# Designing a minibinder for the sheet of ribosomal protein bS6

A beta sheet poses an awkward chemical problem. On bS6, a small ribosomal subunit protein from the bacterial division WOR-3, the site mixes nonpolar side chains with charges of both signs, and one strand offers backbone hydrogen bonds. A binder has to cover the greasy parts without stranding polar groups away from water.

The target sequence: MGGKLNNYEIAALLTPDLSERDVQKFIRELKGLLEKHGATEIGQEKVERRPLAYQVKKHTEGYYIFIDFTAPATAPQDIRNEFRHREELLRLAFIRKPLPQTKPEPEPAEEPAPEVENG

The starting minibinder, 71 residues long: SEEEEYRAQIKRAFYIIAGYPGIEAMRRGEEPPEEEEEYFFYVFDLEELMRLAAIAEEILARRRAEEAAQQ

A model of the two together, with the target as the first chain:
């Protein structure tokens, strides 16, 4: 398990047929599964209900959920397996972000790569 | 900040592609299938996500132009 860690953002689309309570329950479950599979640094979720660019299963709206976290490279597949049959979950994606997100300020463009040394 | 910029980029891109019925067709630059996946799961690098969103936007623009021409 101590392999490489990646910075991810999970992005999910849920059906609009859920109550706000159901959406929060889904988010709690998702966060628990993320922790179960080695995720840390789990950020505050962002939730928005928005129109869809295309209809998905006759829905013209959906709940979009975004959560960032750090996890082993195996976590996305493990979460995929946990959610394979969830009818309310229409789309699920993990986006691997460049590392590290915690850089306080420097713009990569201007600062020399820390002359680290690996020749 | 870069972190907020990345989150904004991801949000914008995912809004576009999540409604698209067929990511594999999109990856090939093809029209979306009529029959959508009931559930899809993907892992993207950020660069790939942005590229797919651009493709999807182009297709959407074309469809809107076609719809307008049919009036």
């Amino acid at each position: 398990m101590g392999g490489k860690l990646n910075n991810y953002e999970i992005a999910a689309l849920l059906t609009p047929d859920l109550s706000e309570r159901d959406v929060q329950k889904f988010i709690r479950e998702l966060k628990g599964l993320l922790e179960k599979h080695g995720a840390t640094e789990i950020g505050q979720e962002k939730v928005e209900r928005r129109p869809l660019a295309y209809q998905v299963k006759k829905h013209t709206e959906g709940y979009y959920i975004f959560i960032d976290f750090t996890a082993p490279a195996t976590a996305p597949q493990d979460i995929r397996n946990e959610f394979r049959h969830r009818e309310e979950l229409l789309r699920l994606a993990f986006i691997r972000k460049p590392l590290p997100q915690t850089k306080p300020e420097p713009e990569p463009a201007e600062e020399p790569a820390p002359e680290v040394e690996n020749g | 900040s870069e972190e907020e910029e990345y989150r904004a980029q991801i949000k914008r891109a995912f809004y576009i592609i999540a409604g698209y019925p067929g990511i594999e067709a999109m990856r090939r630059g093809e029209e979306p299938p009529e029959e959508e996946e009931e559930y899809f799961f993907y892992v993207f690098d950020l660069e790939e996500l942005m590229r797919l969103a651009a493709i999807a936007e182009e297709i959407l623009a074309r469809r809107r132009a076609e719809e307008a021409a049919q009036q």

All structures and outcomes here are model predictions, and none is an experimental result.

The binder lays its first helix across the sheet, pairs a short strand with the target's strand, and brings its third helix alongside. Each candidate is compared with the baseline, the best design up to that point. Residues belong to the binder unless marked as the target's.

## The first helix and nearby loops

The predicted effect of Y20F on binding is favorable. In the loop after the first helix, tyrosine only grazes target Y54 and R91, whereas phenylalanine settles against target Y54. Removing the hydroxyl may let the ring sit closer without the cost of shielding a polar group. Y20F joins the baseline.

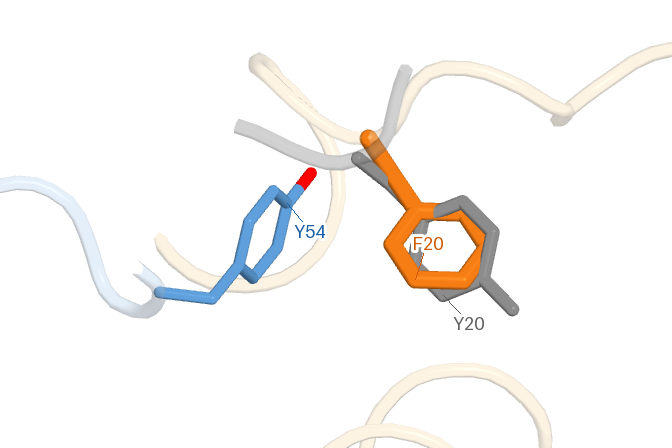
Y20F beside target Y54, with the old side chain in gray, the new one in orange and the target in blue. Dashes in these pictures mark polar contacts in a single prediction; some don't hold up in repeat predictions, and the text doesn't count them.

The modeled complex suggests that I16Y+E38G tightens binding. Isoleucine 16 hardly reaches target A53 and Y54, while the larger tyrosine rests on target A53. Glycine 38 replaces a loop glutamate with no steady contact, and neighboring Y39 gains a backbone hydrogen bond to target R91. Added packing or a more flexible loop could be responsible, and both edits are carried forward.

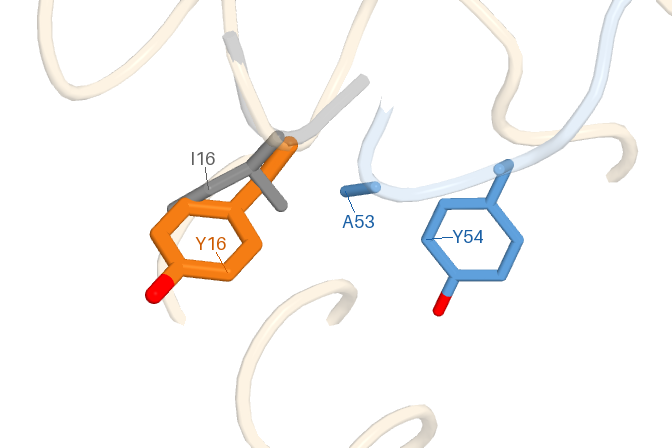
I16Y with target A53 and Y54.

For the R12E variant, the predicted strength of binding stays about the same. Neither side chain holds a contact with the target, which probably explains why this helix position tolerates a charge reversal. The baseline keeps R12.

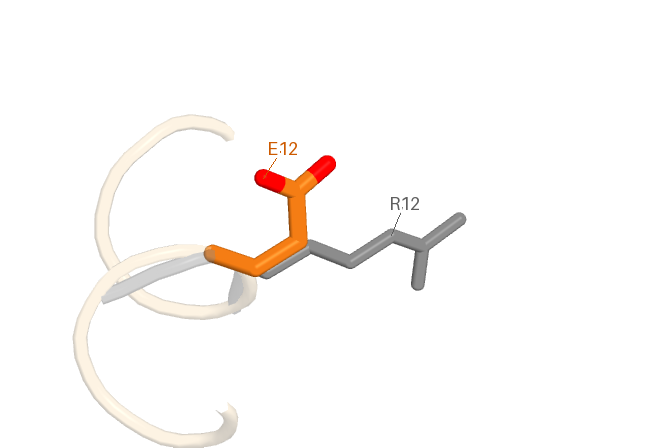
R12E, with no target residue near enough to draw.

## The paired strand and the third helix

With F44L+L60N, the binder is expected to bind less strongly. Leucine 44 keeps the strand's backbone hydrogen bonds to target F94 and R96 and still touches target I95, but loses the ring's contact with target A93. In the third helix, asparagine 60 stays against target Y54 but gives up a backbone hydrogen bond to it, along with packing on target A53. Either loss could matter, and neither edit is kept.

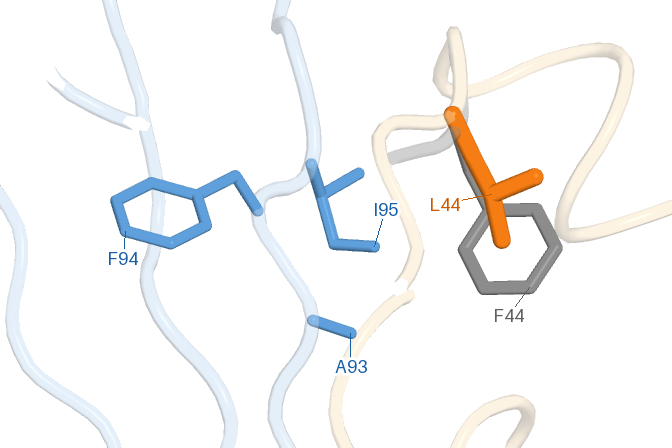
F44L with target A93, F94 and I95.

The F41L mutant should, by prediction, bind less avidly than the baseline. F41 reaches from the strand across target P76, R80, L92 and F94. Leucine keeps the others but misses target P76, suggesting that this patch needs the span of a ring. F41 stays.

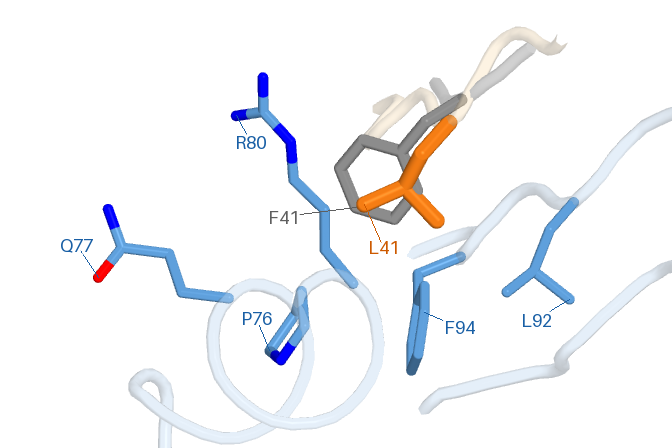
F41L among target P76, R80, L92 and F94.

The computed effect of R63Q is roughly neutral. Arginine and glutamine both merely brush target Y54 from the third helix, so the charge seems to contribute little. The baseline is unchanged.

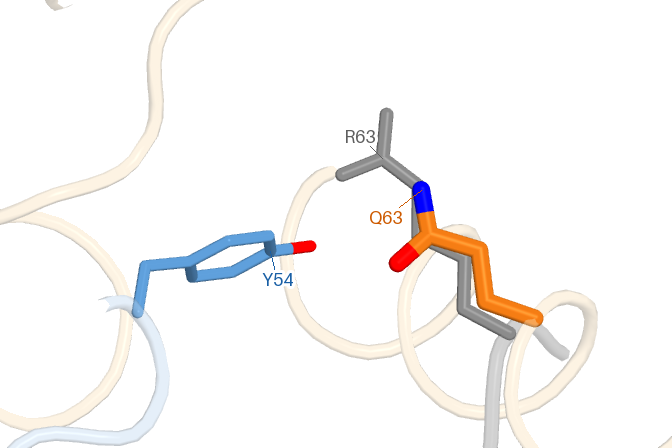
R63Q near target Y54.

## Across the face of the sheet

Modeling suggests that R7H+L49R greatly loosens binding. In the baseline, R7 forms salt bridges with target E9 and D68, and L49 lies against target I95. The variant has no reliably placed complex, so its contacts cannot be read. Putting a charge against isoleucine is plausibly costly, but the two edits cannot be separated here, and both are dropped.

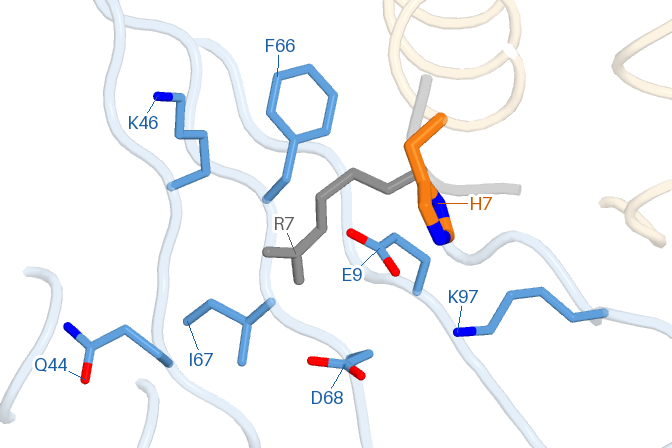
R7H, overlaid on the baseline pose, near target E9, K46, F66 and D68.

For Y15L, predicted binding strength falls sharply. The tyrosine extends from the first helix over target R50, L52 and A53. Leucine still meets target R50, but trades the two loop residues for target Y64. The ring's reach into that loop appears important, and Y15 stays.

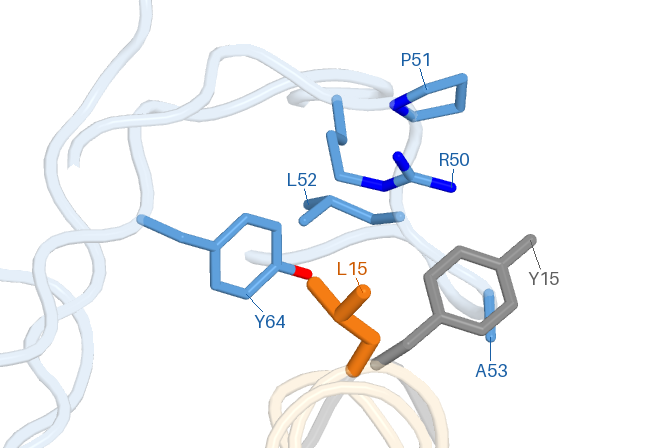
Y15L with target R50, L52, A53 and Y64.

If the binder is edited by R7Y, it is expected to bind about as strongly. Tyrosine gives up the salt bridges to target E9 and D68 and a hydrogen bond to the backbone of target Q44. It keeps contact with target F66 and also leans on target K46. Packing may make up for the lost polar interactions, since exposed salt bridges compete with water and often yield little. The baseline retains R7.

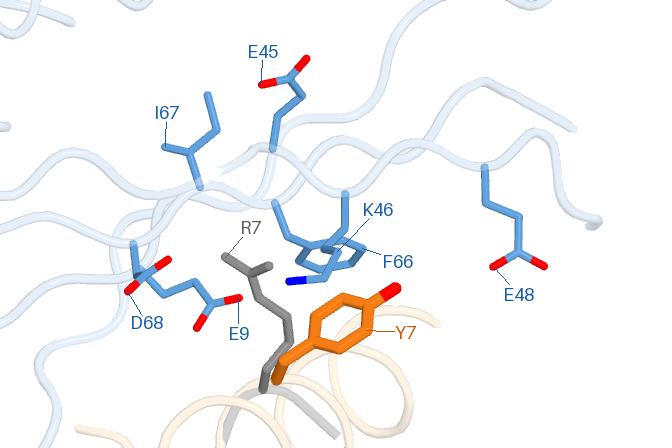
R7Y among target E9, K46, F66 and D68.

## Back along the strand

The F44I mutant should bind less avidly in the model. Like leucine earlier, isoleucine preserves the backbone pairing and the contact with target I95 but loses target A93. Because this edit comes alone, it is better evidence that an aromatic ring covers the spot more effectively than a branched chain. It is not kept.

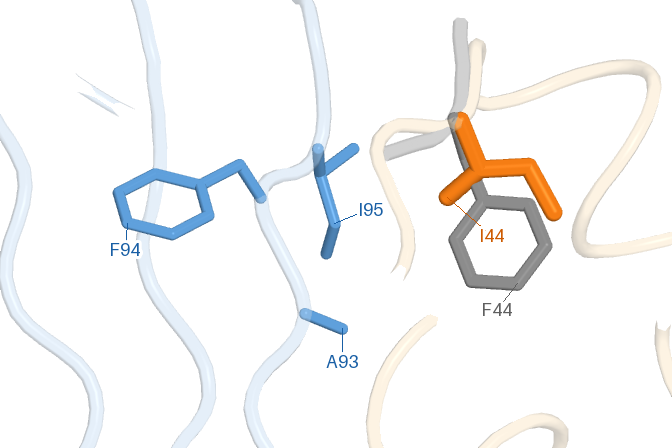
F44I with target A93, F94 and I95.

The predicted effect of F41L+V43A is strongly detrimental. Both original side chains rest on target F94, and with both shortened the model finds no dependable binding arrangement. F41L alone costs less, so trimming V43 probably adds to the damage, though it is not tested by itself. The pair is discarded.

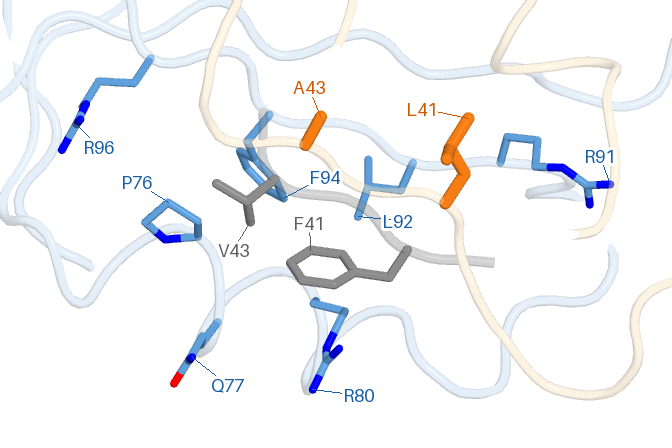
F41L+V43A with target P76, R80, L92 and F94.

## The loops and the charged rim

The modeled complex suggests that F20M loosens binding. Methionine only skims target Y54, where phenylalanine sits firmly. Together with the starting tyrosine, this points to a preference for a flat, wholly nonpolar ring. F20 remains.

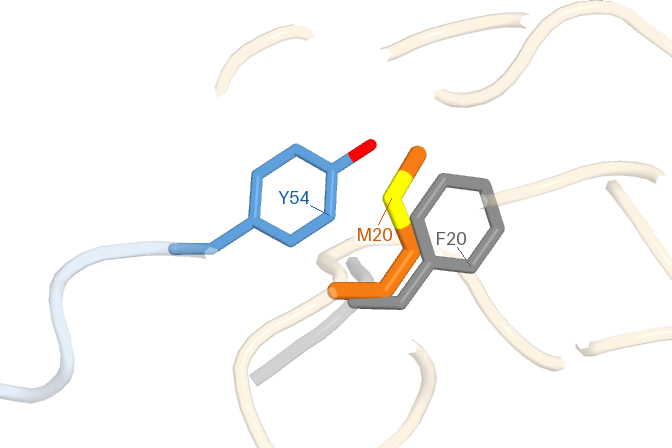
F20M beside target Y54.

For F40Y, computed binding strength holds roughly steady. Just before the strand, tyrosine keeps the backbone hydrogen bond to target L92 but loses side-chain packing on target L89 and L92. The contacts do not explain why this costs so little. The baseline keeps F40.

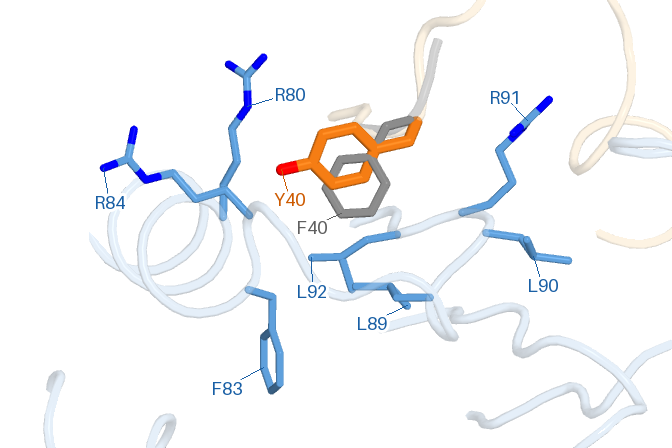
F40Y near target L89, R91 and L92.

Given K11R+F20Y, the binder is predicted to bind far less strongly. Arginine 11 keeps lysine's salt bridge to target E48 and its contact with target F66, and tyrosine 20 still lies on target Y54. Elsewhere, R7 loses its salt bridge to target E9. Undoing the helpful Y20F probably contributes, but the contacts do not clearly account for so large a drop. Neither edit is kept.

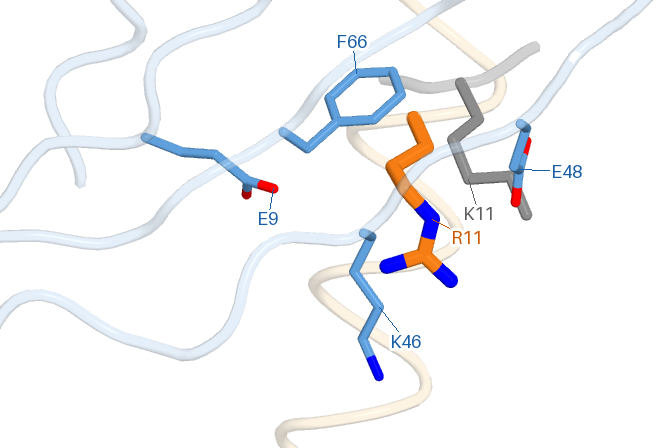
K11R with target E9, K46, E48 and F66.

## The nonpolar center and its borders

The L49F mutant is predicted to bind more avidly than the baseline. Both side chains reach from the third helix to target I95, so the partner is unchanged. The larger ring may fill the space beside it more completely. L49F enters the baseline.

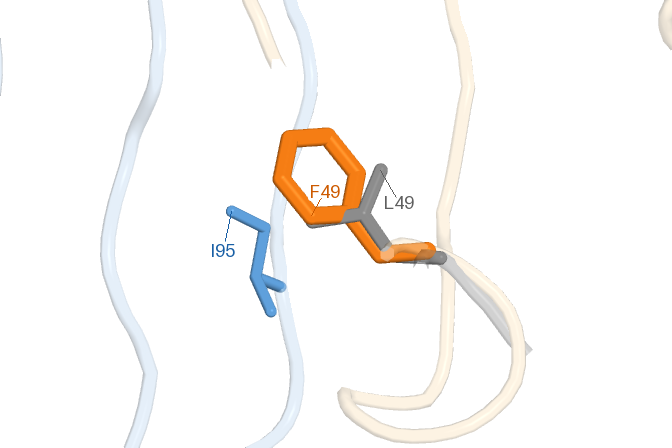
L49F against target I95.

The modeled effect of A18N is detrimental. Alanine, late in the first helix, makes a backbone hydrogen bond to target R91. Asparagine loses that bond, although it touches target L13, Y64 and R91 and hydrogen bonds to target Y64. Meanwhile F14 slips off target A12 and L13, so the extra bulk may displace useful packing. A18 stays.

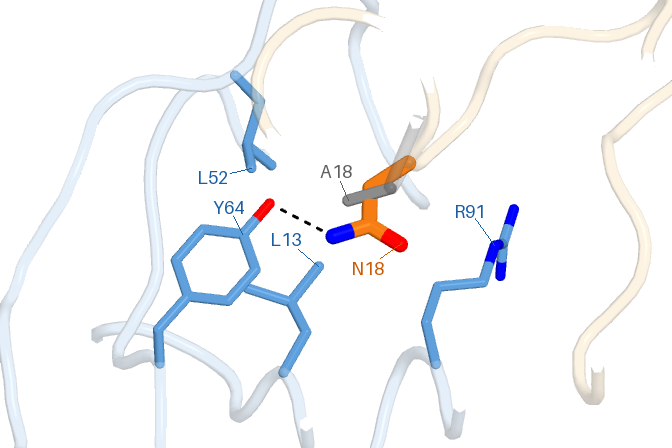
A18N among target L13, Y64 and R91.

The model suggests that A18G loosens binding greatly. The backbone hydrogen bond to target R91 survives, so that bond alone cannot explain alanine's advantage. Glycine may destabilize the helix or leave a small gap. With both a larger and a smaller residue faring worse, the baseline keeps alanine.

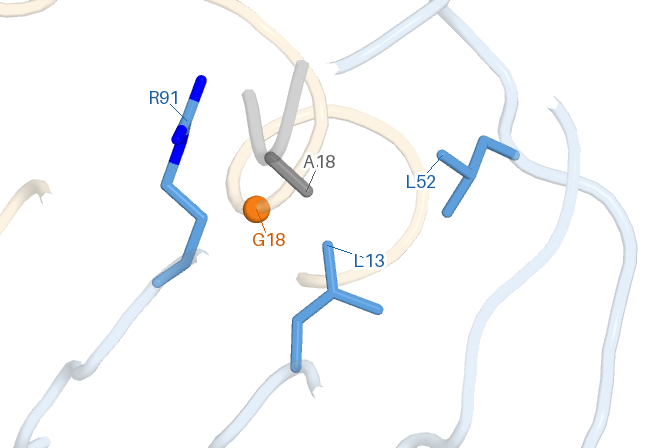
A18G near target L13, L52 and R91.

For R7Q+F14M, predicted binding strength drops steeply. Glutamine 7 holds no steady contact, whereas arginine pairs with target E9 and lies against target K46. F14 spreads over target A11, A12, L13, Y64 and F66, and methionine retains only target F66. The lost ring is the likelier cause, since R7Y shows that the arginine can be replaced, but neither edit is tested alone. Both are dropped.

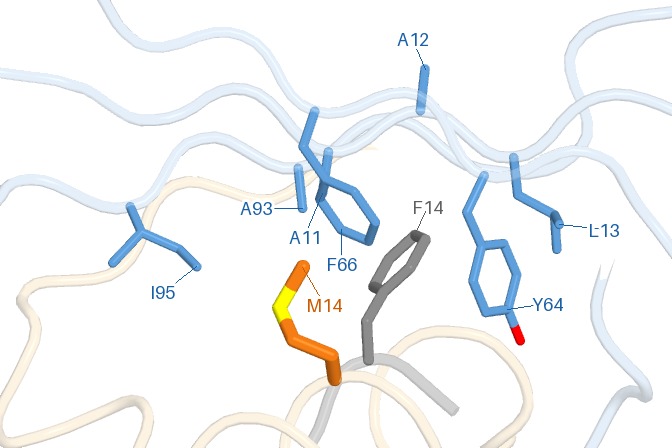
F14M over target A11, A12, L13, Y64 and F66.

## What this surface asks of a binder

The best design carries I16Y+Y20F+E38G+L49F. It has a confidently modeled interface and is predicted to bind far better than the start.

Its sequence: SEEEEYRAQIKRAFYYIAGFPGIEAMRRGEEPPEEEEGYFFYVFDLEEFMRLAAIAEEILARRRAEEAAQQ

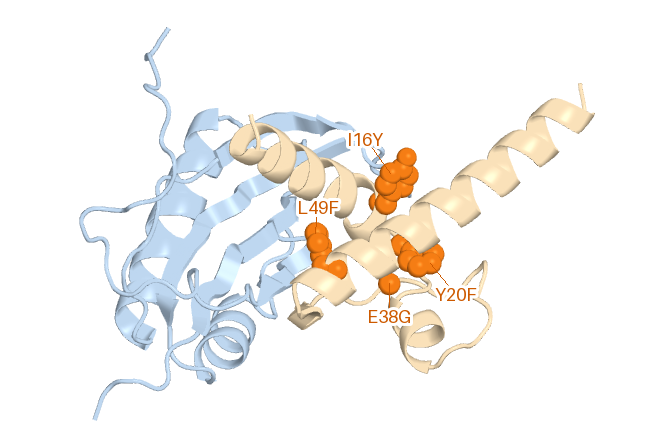
The final complex, with the target in pale blue, the binder in pale orange and side chains that differ from the start as orange spheres.

The predictions favor a strand paired through its backbone with target L92, F94 and R96, surrounded by aromatic side chains. F41 spans the patch from target P76 to F94, F44 covers target A93, and F49 sits on target I95. Y15 reaches the loop at target L52 and A53, while F20 meets target Y54. F14 on the sheet, V43 on the strand and the Y16 and G38 pair also look worth keeping, though their evidence comes from combined edits.

Position 18 does best with alanine, which is small and suits a helix. There is more freedom at positions 12 and 63, which make little or no contact, while position 7 accepts arginine or tyrosine and position 40 accepts phenylalanine or tyrosine.

The predictions argue against replacing interface rings with aliphatic chains, restoring the hydroxyl at position 20, using glycine or asparagine at position 18 and, more tentatively, putting a charge against target I95.